Tuning a minibinder against the strands of SepF

Exposed beta strands pose a double problem for a binder: their backbone needs hydrogen-bond partners, while their side chains mix greasy patches with charges that prefer water. The target here was such a surface, flanked by an acidic stretch, on the cell division protein SepF from a member of the DPANN group. Every structure and binding outcome below came from a prediction model, and none was measured.

Target sequence: MGIFGKVKKGSKEIDIEEYLDTLGLDADDMLEEHADMWVKPMTLEDISDVEAVNNEVKKGNMVILNIQPLYKKNTIKLRQAVSEIKGMVHEINGDIARVTEYKVLVTPARVKVVKE

Starting binder, 93 residues: SKYKILEDTPTEFILEANAKGGIYIHIEITFEPNEENPKKYDVHFSMIVDIPKKGGGTQRLRLNRTLGKNISKKRAKKSYAQNKAFALEIVKD

Predicted starting complex, target first:
Amino acid sequence: MGIFGKVKKGSKEIDIEEYLDTLGLDADDMLEEHADMWVKPMTLEDISDVEAVNNEVKKGNMVILNIQPLYKKNTIKLRQAVSEIKGMVHEINGDIARVTEYKVLVTPARVKVVKE
Amino acid sequence: SKYKILEDTPTEFILEANAKGGIYIHIEITFEPNEENPKKYDVHFSMIVDIPKKGGGTQRLRLNRTLGKNISKKRAKKSYAQNKAFALEIVKD
Repeated sequence: MGIFGKVKKGSKEIDIEEYLDTLGLDADDMLEEHADMWVKPMTLEDISDVEAVNNEVKKGNMVILNIQPLYKKNTIKLRQAVSEIKGMVHEINGDIARVTEYKVLVTPARVKVVKE
Repeated sequence: SKYKILEDTPTEFILEANAKGGIYIHIEITFEPNEENPKKYDVHFSMIVDIPKKGGGTQRLRLNRTLGKNISKKRAKKSYAQNKAFALEIVKD
């Protein structure tokens, strides 16, 4: 049984998911669900990119952030950008951790990186 | 960084990589039927990062997360394929 259940069309009973497939639609596409999470790569080119990173994480996605472009360009701005992301992460109870030299993992609410 | 695909099946993707500084990365993405509703699927993500410590030894970071739960097969396949592409971007320069 799909999200919408069954529907009658004329005197026939049709599975709503099958009917939507006939129209080229998916029942999941018609309803917004918060069950999906993405591990999204993003790049920090300048401090103005912090807003996009924060928005993705607040939506519930994990971000793998490449900080190399800003590191090469302006390390003072990089420190400021990381500080802003840390502030956002602490506010939403997410997490932030360096995973490679230039890659940083930023996680949304209730997703914690376990350090062993 | 050098990476190697250990598994790449319709339902399981395992990637390992050795990055600069002696860092080791292991990523696993799977999708499988939901146990309570076998017409629906779950998508799982697992990542381990081993980082050398200054004084010797290794700091291990571990993240396990369900990326989609009780979702259609079509959406699970889409999530699996997209997150495989994202995992590869993590290890590329």

At the start, the binder's fifth strand paired with the target's backbone, R60 with E116, R62 with V114 and L67 with M37. The binder's helix lay over the target's W38 to P41. Each variant was made from the incumbent, the best design so far, and compared with it.

The first variant was Q82F, at a helix glutamine that rested on the target's W38. Predicted binding was weaker, so the starting design stayed. The phenylalanine still met W38, but the binder's L67, R75 and F86 lost their contacts with the target's M37, D28 and K40, respectively. The rigid ring may have shifted its neighbors without adding useful packing.

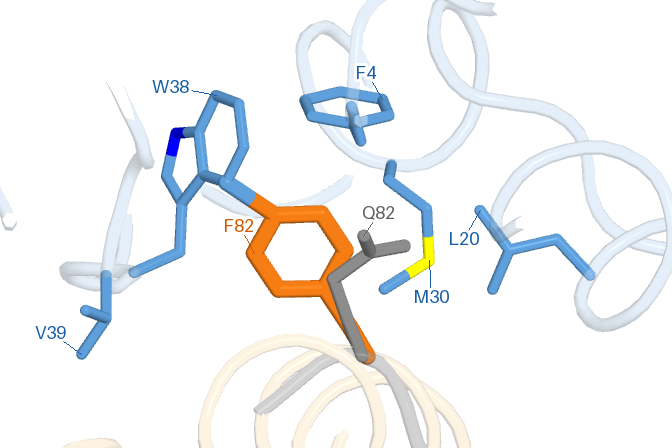
Q82F near the target's W38 and V39, with the old binder laid onto the new pose, the old side chain in gray, the new one in orange and target residues in blue. These views use one predicted model apiece and draw its polar contacts as dashes; a bond that most other predictions lack is treated as absent in the text.

R65A shortened a fifth-strand arginine that lay against the target's M37, M62 and V111. This variant was predicted to bind far better and became the incumbent. The alanine kept M62 and V111, while the binder's L63 moved from the target's M62 to L105 and V111. A long, charged side chain was probably a poor fit among those nonpolar groups, and removing it may have let the strand settle.

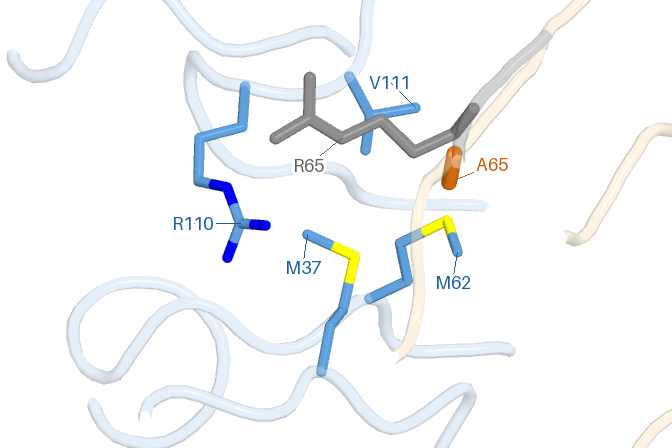
R65A among the target's M37, M62, R110 and V111.

K40R altered a loop lysine that touched the target's D26 and formed a salt bridge with D29. Predicted binding was about the same, and the change was not kept. The arginine paired with the target's D28 instead, apparently trading one salt bridge for an equivalent one.

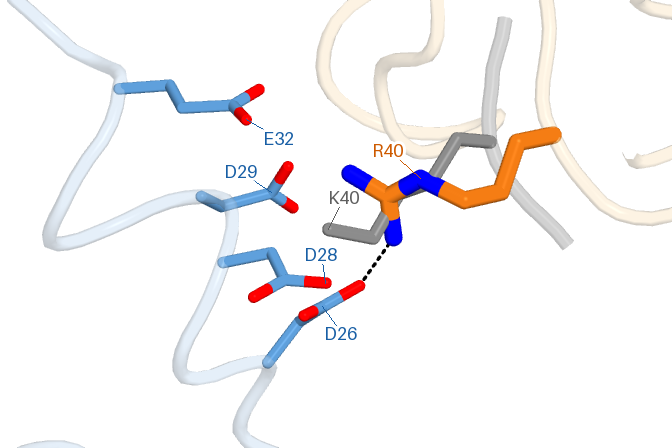
K40R beside the target's D26, D28, D29 and E32.

Next came K20R+R60L+E89R. Loop residue K20 had grazed the target's E101, R60 had paired with E116, and helix residue E89 had touched P41 and hydrogen-bonded to K103. The combination was predicted to destabilize the complex and was dropped. R20 formed a salt bridge with E101 and the other two positions kept their contacts, though the binder's R62 stopped packing against E116. Placing arginine near the target's K103 may have cost something, but the contacts gave no clear explanation.

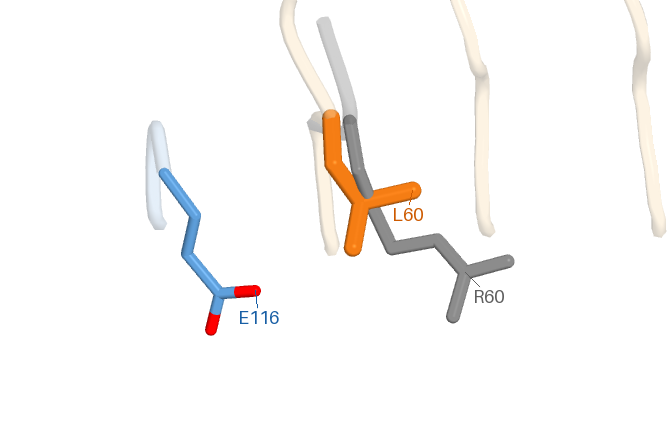
R60L next to the target's E116.

G55D put an acid at a loop glycine that had no lasting contact with the target. By the model, the variant was about as likely to bind as the incumbent, which stayed. The aspartate found no partner either, as would be expected for a position outside the interface.

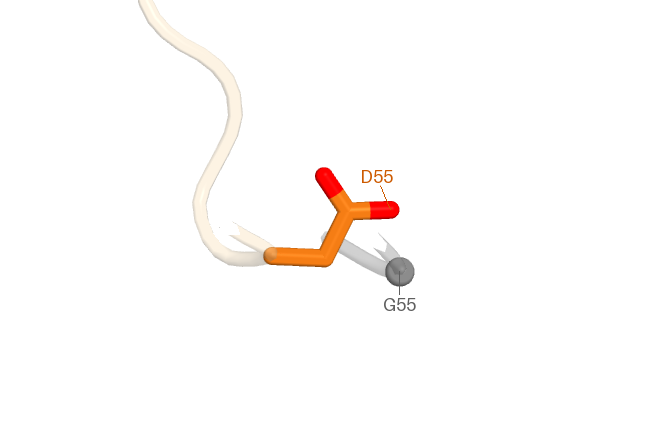
G55D, with no target residue close enough to be drawn.

N70K changed a fifth-strand asparagine that only brushed the target's E32. The score did not separate it from the incumbent, and it was set aside. The lysine stayed just as marginal, so a positive charge near an acid seemed insufficient by itself. A salt bridge appeared between the binder's K20 and the target's E101, without evident benefit.

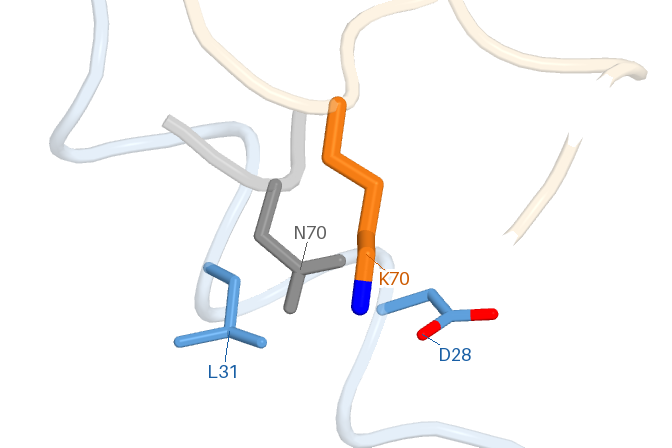
N70K near the target's D28 and L31.

L67D+R75E+Q82K changed three charges together. L67 had both packed against the target's M37 and bonded to its backbone, R75 had lightly touched D29, H34 and D36, and Q82 had rested on W38. This variant was predicted to bind worse and was discarded. D67 lost the M37 pairing and sat against W38, close to the like charge of D36. E75 also lay near D36, and K82 left W38. Repulsion and lost strand pairing were plausible causes, though the changes could not be judged separately.

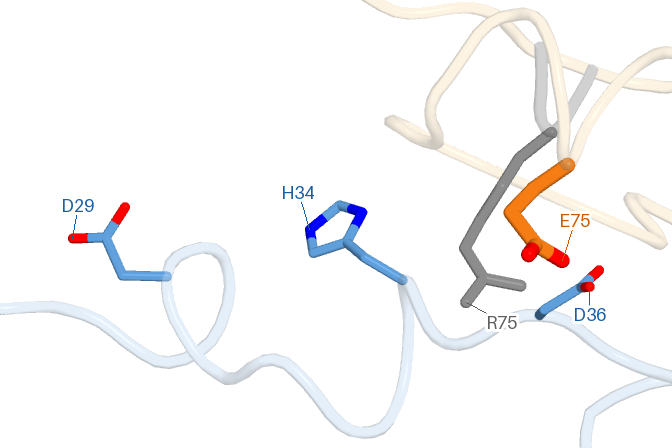
R75E facing the target's D29, H34 and D36.

I23T+I25V+K74F involved the third strand and the helix. I23 had packed against the target's T100, I25 had skimmed V99 and T100, and K74 had touched L25. Predicted binding hardly moved, and the incumbent remained. T23 and V25 made only glancing contacts, and F74 made no consistent one. Unless opposing effects cancelled, these side chains contributed little.

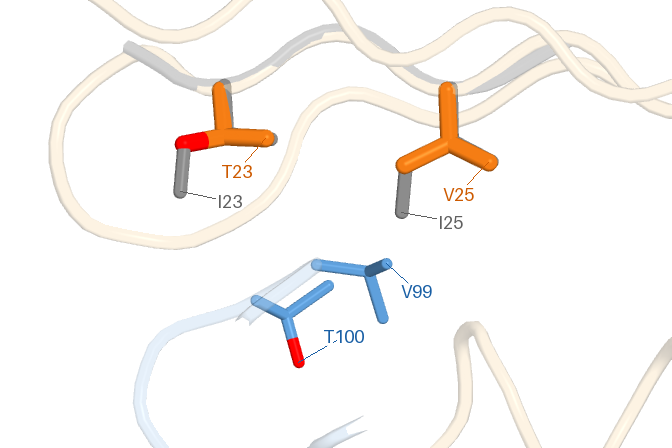
I23T and I25V beside the target's V99 and T100.

K73Q removed the charge from a helix lysine with no persistent target contact. It was predicted neither to stabilize nor to destabilize the complex, and was not adopted. The glutamine also stayed clear of the target, which probably explained the indifference.

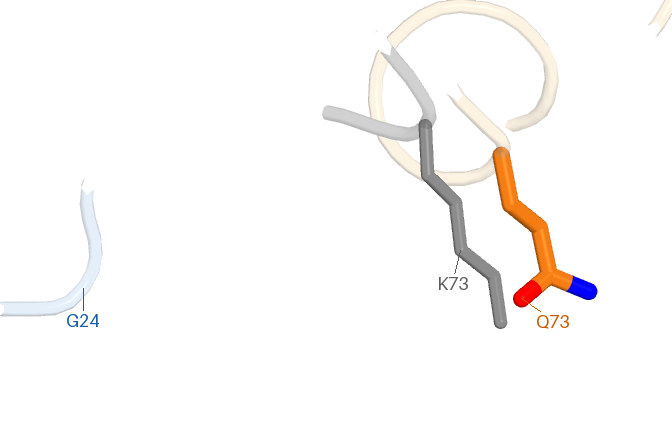
K73Q with the target's G24.

I23M offered a more flexible side chain where isoleucine met the target's T100. The variant came out level by the score, leaving the incumbent in place. Methionine reached both V99 and T100, but the wider contact brought no gain. Together with the threonine result, this suggested a tolerant position at the rim.

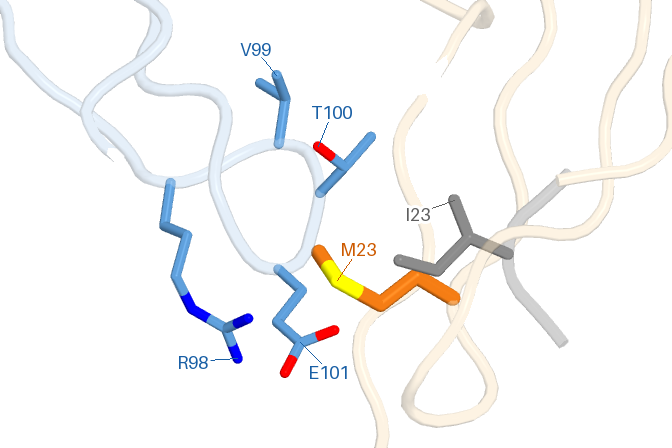
I23M alongside the target's R98, V99, T100 and E101.

R60N replaced the arginine that lay along the target's E116 and paired with its backbone. It was predicted to bind about equally well and was not carried forward. Asparagine preserved the backbone hydrogen bond, although both it and the binder's R62 lacked the earlier packing against E116. The main chain therefore seemed to matter more here than the side chain.

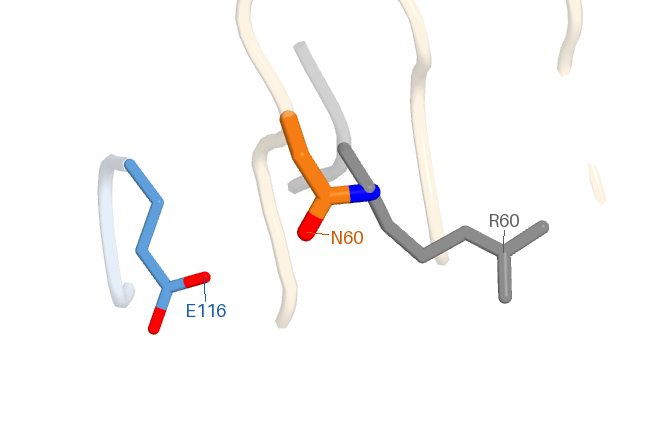
R60N opposite the target's E116.

In L63K+N83I+I90H, the strand leucine had nestled against the target's L105, V111 and V113. In the helix, N83 had hydrogen-bonded to the backbone of V39, and I90 had packed against I64. The variant was far less likely to bind, by the model, and was rejected. It could not be placed on the target with confidence, so no new contacts could be read. Forcing lysine into a hydrophobic patch was a reasonable suspect, but either helix change could have contributed.

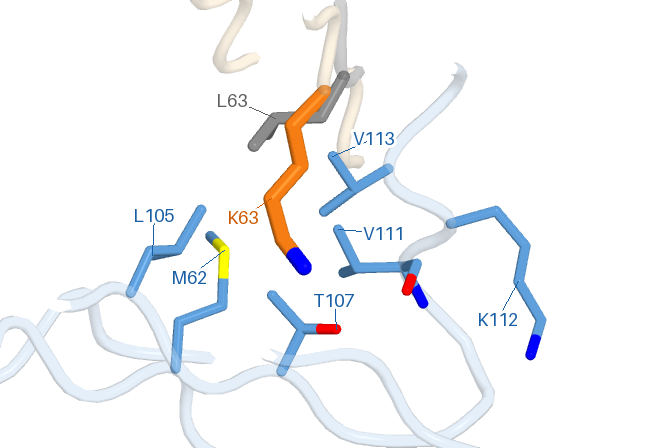
L63K among the target's M62, L105, V111 and V113, with the variant laid onto the earlier design's pose.

E28K+K40R+N83A followed. The binder's E28, in the third strand, had no regular target contact, K40 had engaged the target's D26 and D29, and N83 had bonded to the backbone of V39. Predicted binding was much stronger, and this became the incumbent with R65A retained. K28 still touched nothing consistently, R40 formed a salt bridge with the target's D28, and A83 only grazed V39. The binder's L67 gained packing on V39, and L63 regained M62, while a few other contacts disappeared.

Since K40R alone had made no difference, the gain presumably needed at least one of its companions. Alanine may have let the interface repack, and E28K may have improved long-range attraction to the acidic target, but neither was tested alone.

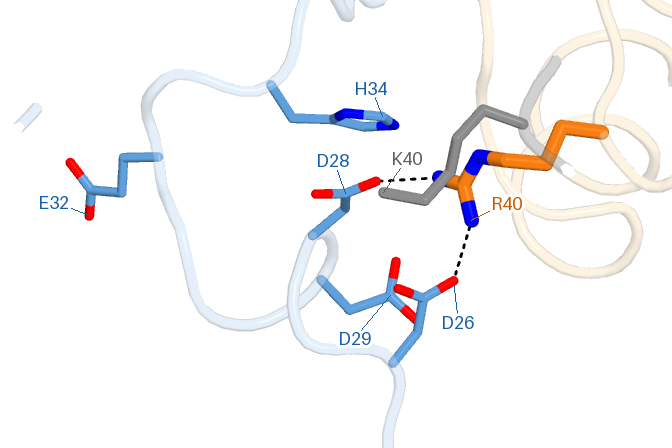
K40R near the target's D26, D28, D29, E32 and H34.

A65V+L67S+N70H lay entirely in the fifth strand. A65 had touched the target's V111, L67 had paired with M37 and packed against M37 and V39, and N70 had just reached D28. The variant was inferior by the score and was abandoned. V65 added contact with W38, S67 met W38 but lost its former partners, and H70 had no stable contact. The binder's K78 and Q82 both came off W38. As with L67D, losing the leucine coincided with losing the backbone pairing, a likely cause, although valine might also have crowded the site.

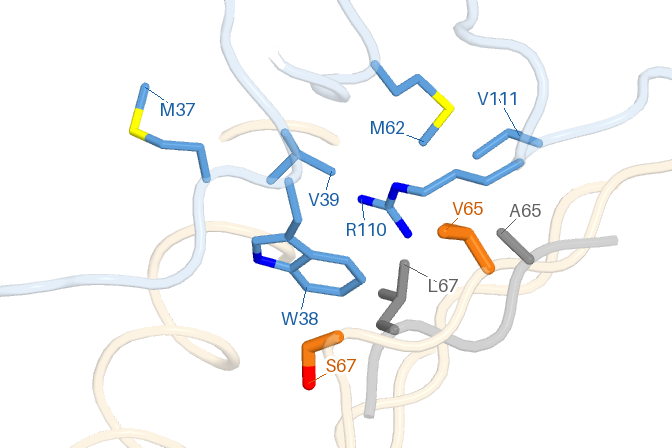
L67S and A65V against the target's M37, W38, V39, M62 and V111.

R60G+R75N+F86Y was tried on the same incumbent. R60 had paired with the target's E116, and R75 now formed salt bridges with D29 and D36. Helix residue F86 had been seated among V39, K40, M62, V63, I64 and L105. These changes were predicted to destabilize the complex greatly and were not kept. G60 retained its backbone bond, but N75 touched only H34, and Y86 met only V39 and P41. The hydroxyl may have kept the ring out of its nonpolar pocket, while lost salt bridges and a more flexible strand could have added to the damage.

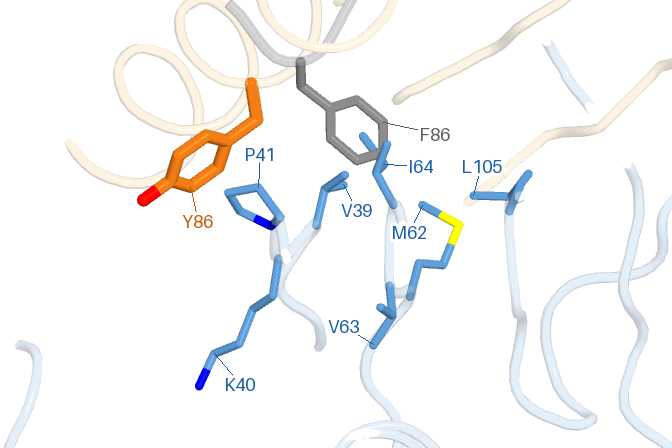
F86Y at the target's V39, K40, P41, M62, V63, I64 and L105.

I90L moved the branch point of a helix side chain that packed against the target's I64. Predicted binding was weaker, and the isoleucine stayed. Leucine still touched I64, but the binder's F86 lost the target's L105, E89 lost I64, and Q59 lost a hydrogen bond to E116. The isoleucine's shape probably helped hold the helix in position.

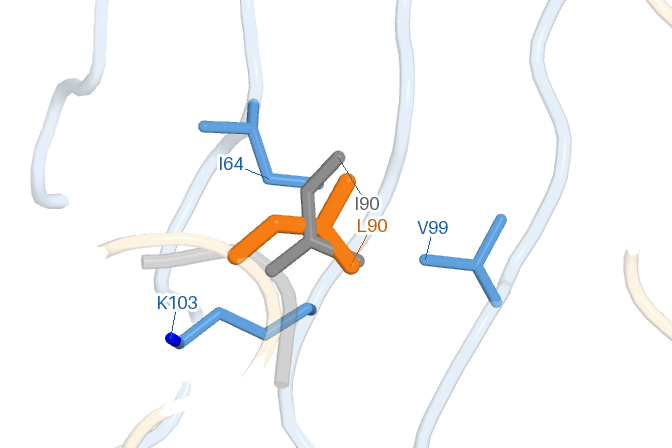
I90L beside the target's I64, V99 and K103.

The best design overall carried E28K+K40R+R65A+N83A. It was predicted to bind far better than the start, with a confidently modelled interface.

Final binder: SKYKILEDTPTEFILEANAKGGIYIHIKITFEPNEENPKRYDVHFSMIVDIPKKGGGTQRLRLNATLGKNISKKRAKKSYAQAKAFALEIVKD

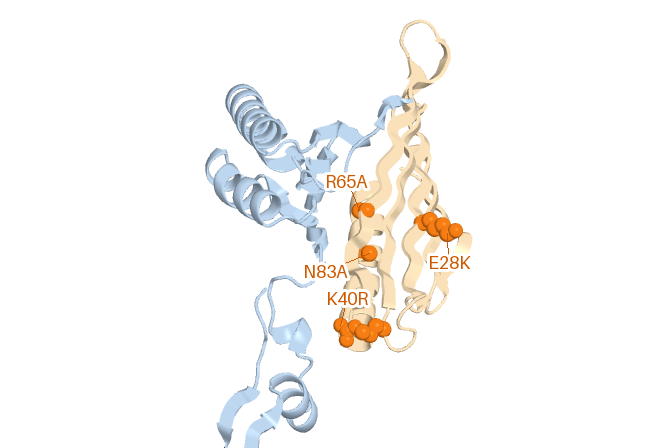
The whole final complex, with the target in pale blue, the binder in pale orange and side chains that differ from the start as orange spheres.

For this target, the predictions favored a binder strand paired with the target's M37, V114 and E116, carrying leucines at 63 and 67 and a small alanine at 65. In the binder's helix, they favored phenylalanine at 86 in the hydrophobic pocket, isoleucine at 90 against the target's I64, and glutamine over phenylalanine at 82 against W38. Alanine at 83, lysine at 28, and arginines at 40 and 75 facing the target's acidic stretch also belonged to the preferred design, though their individual benefits were not established.

Binder positions 23, 55, 60, 70 and 73 tolerated some substitution. The predictions argued against arginine at 65 and, less certainly because those changes came in groups, against acids near the target's D36 or polar groups in place of the binder's L63, L67 and F86.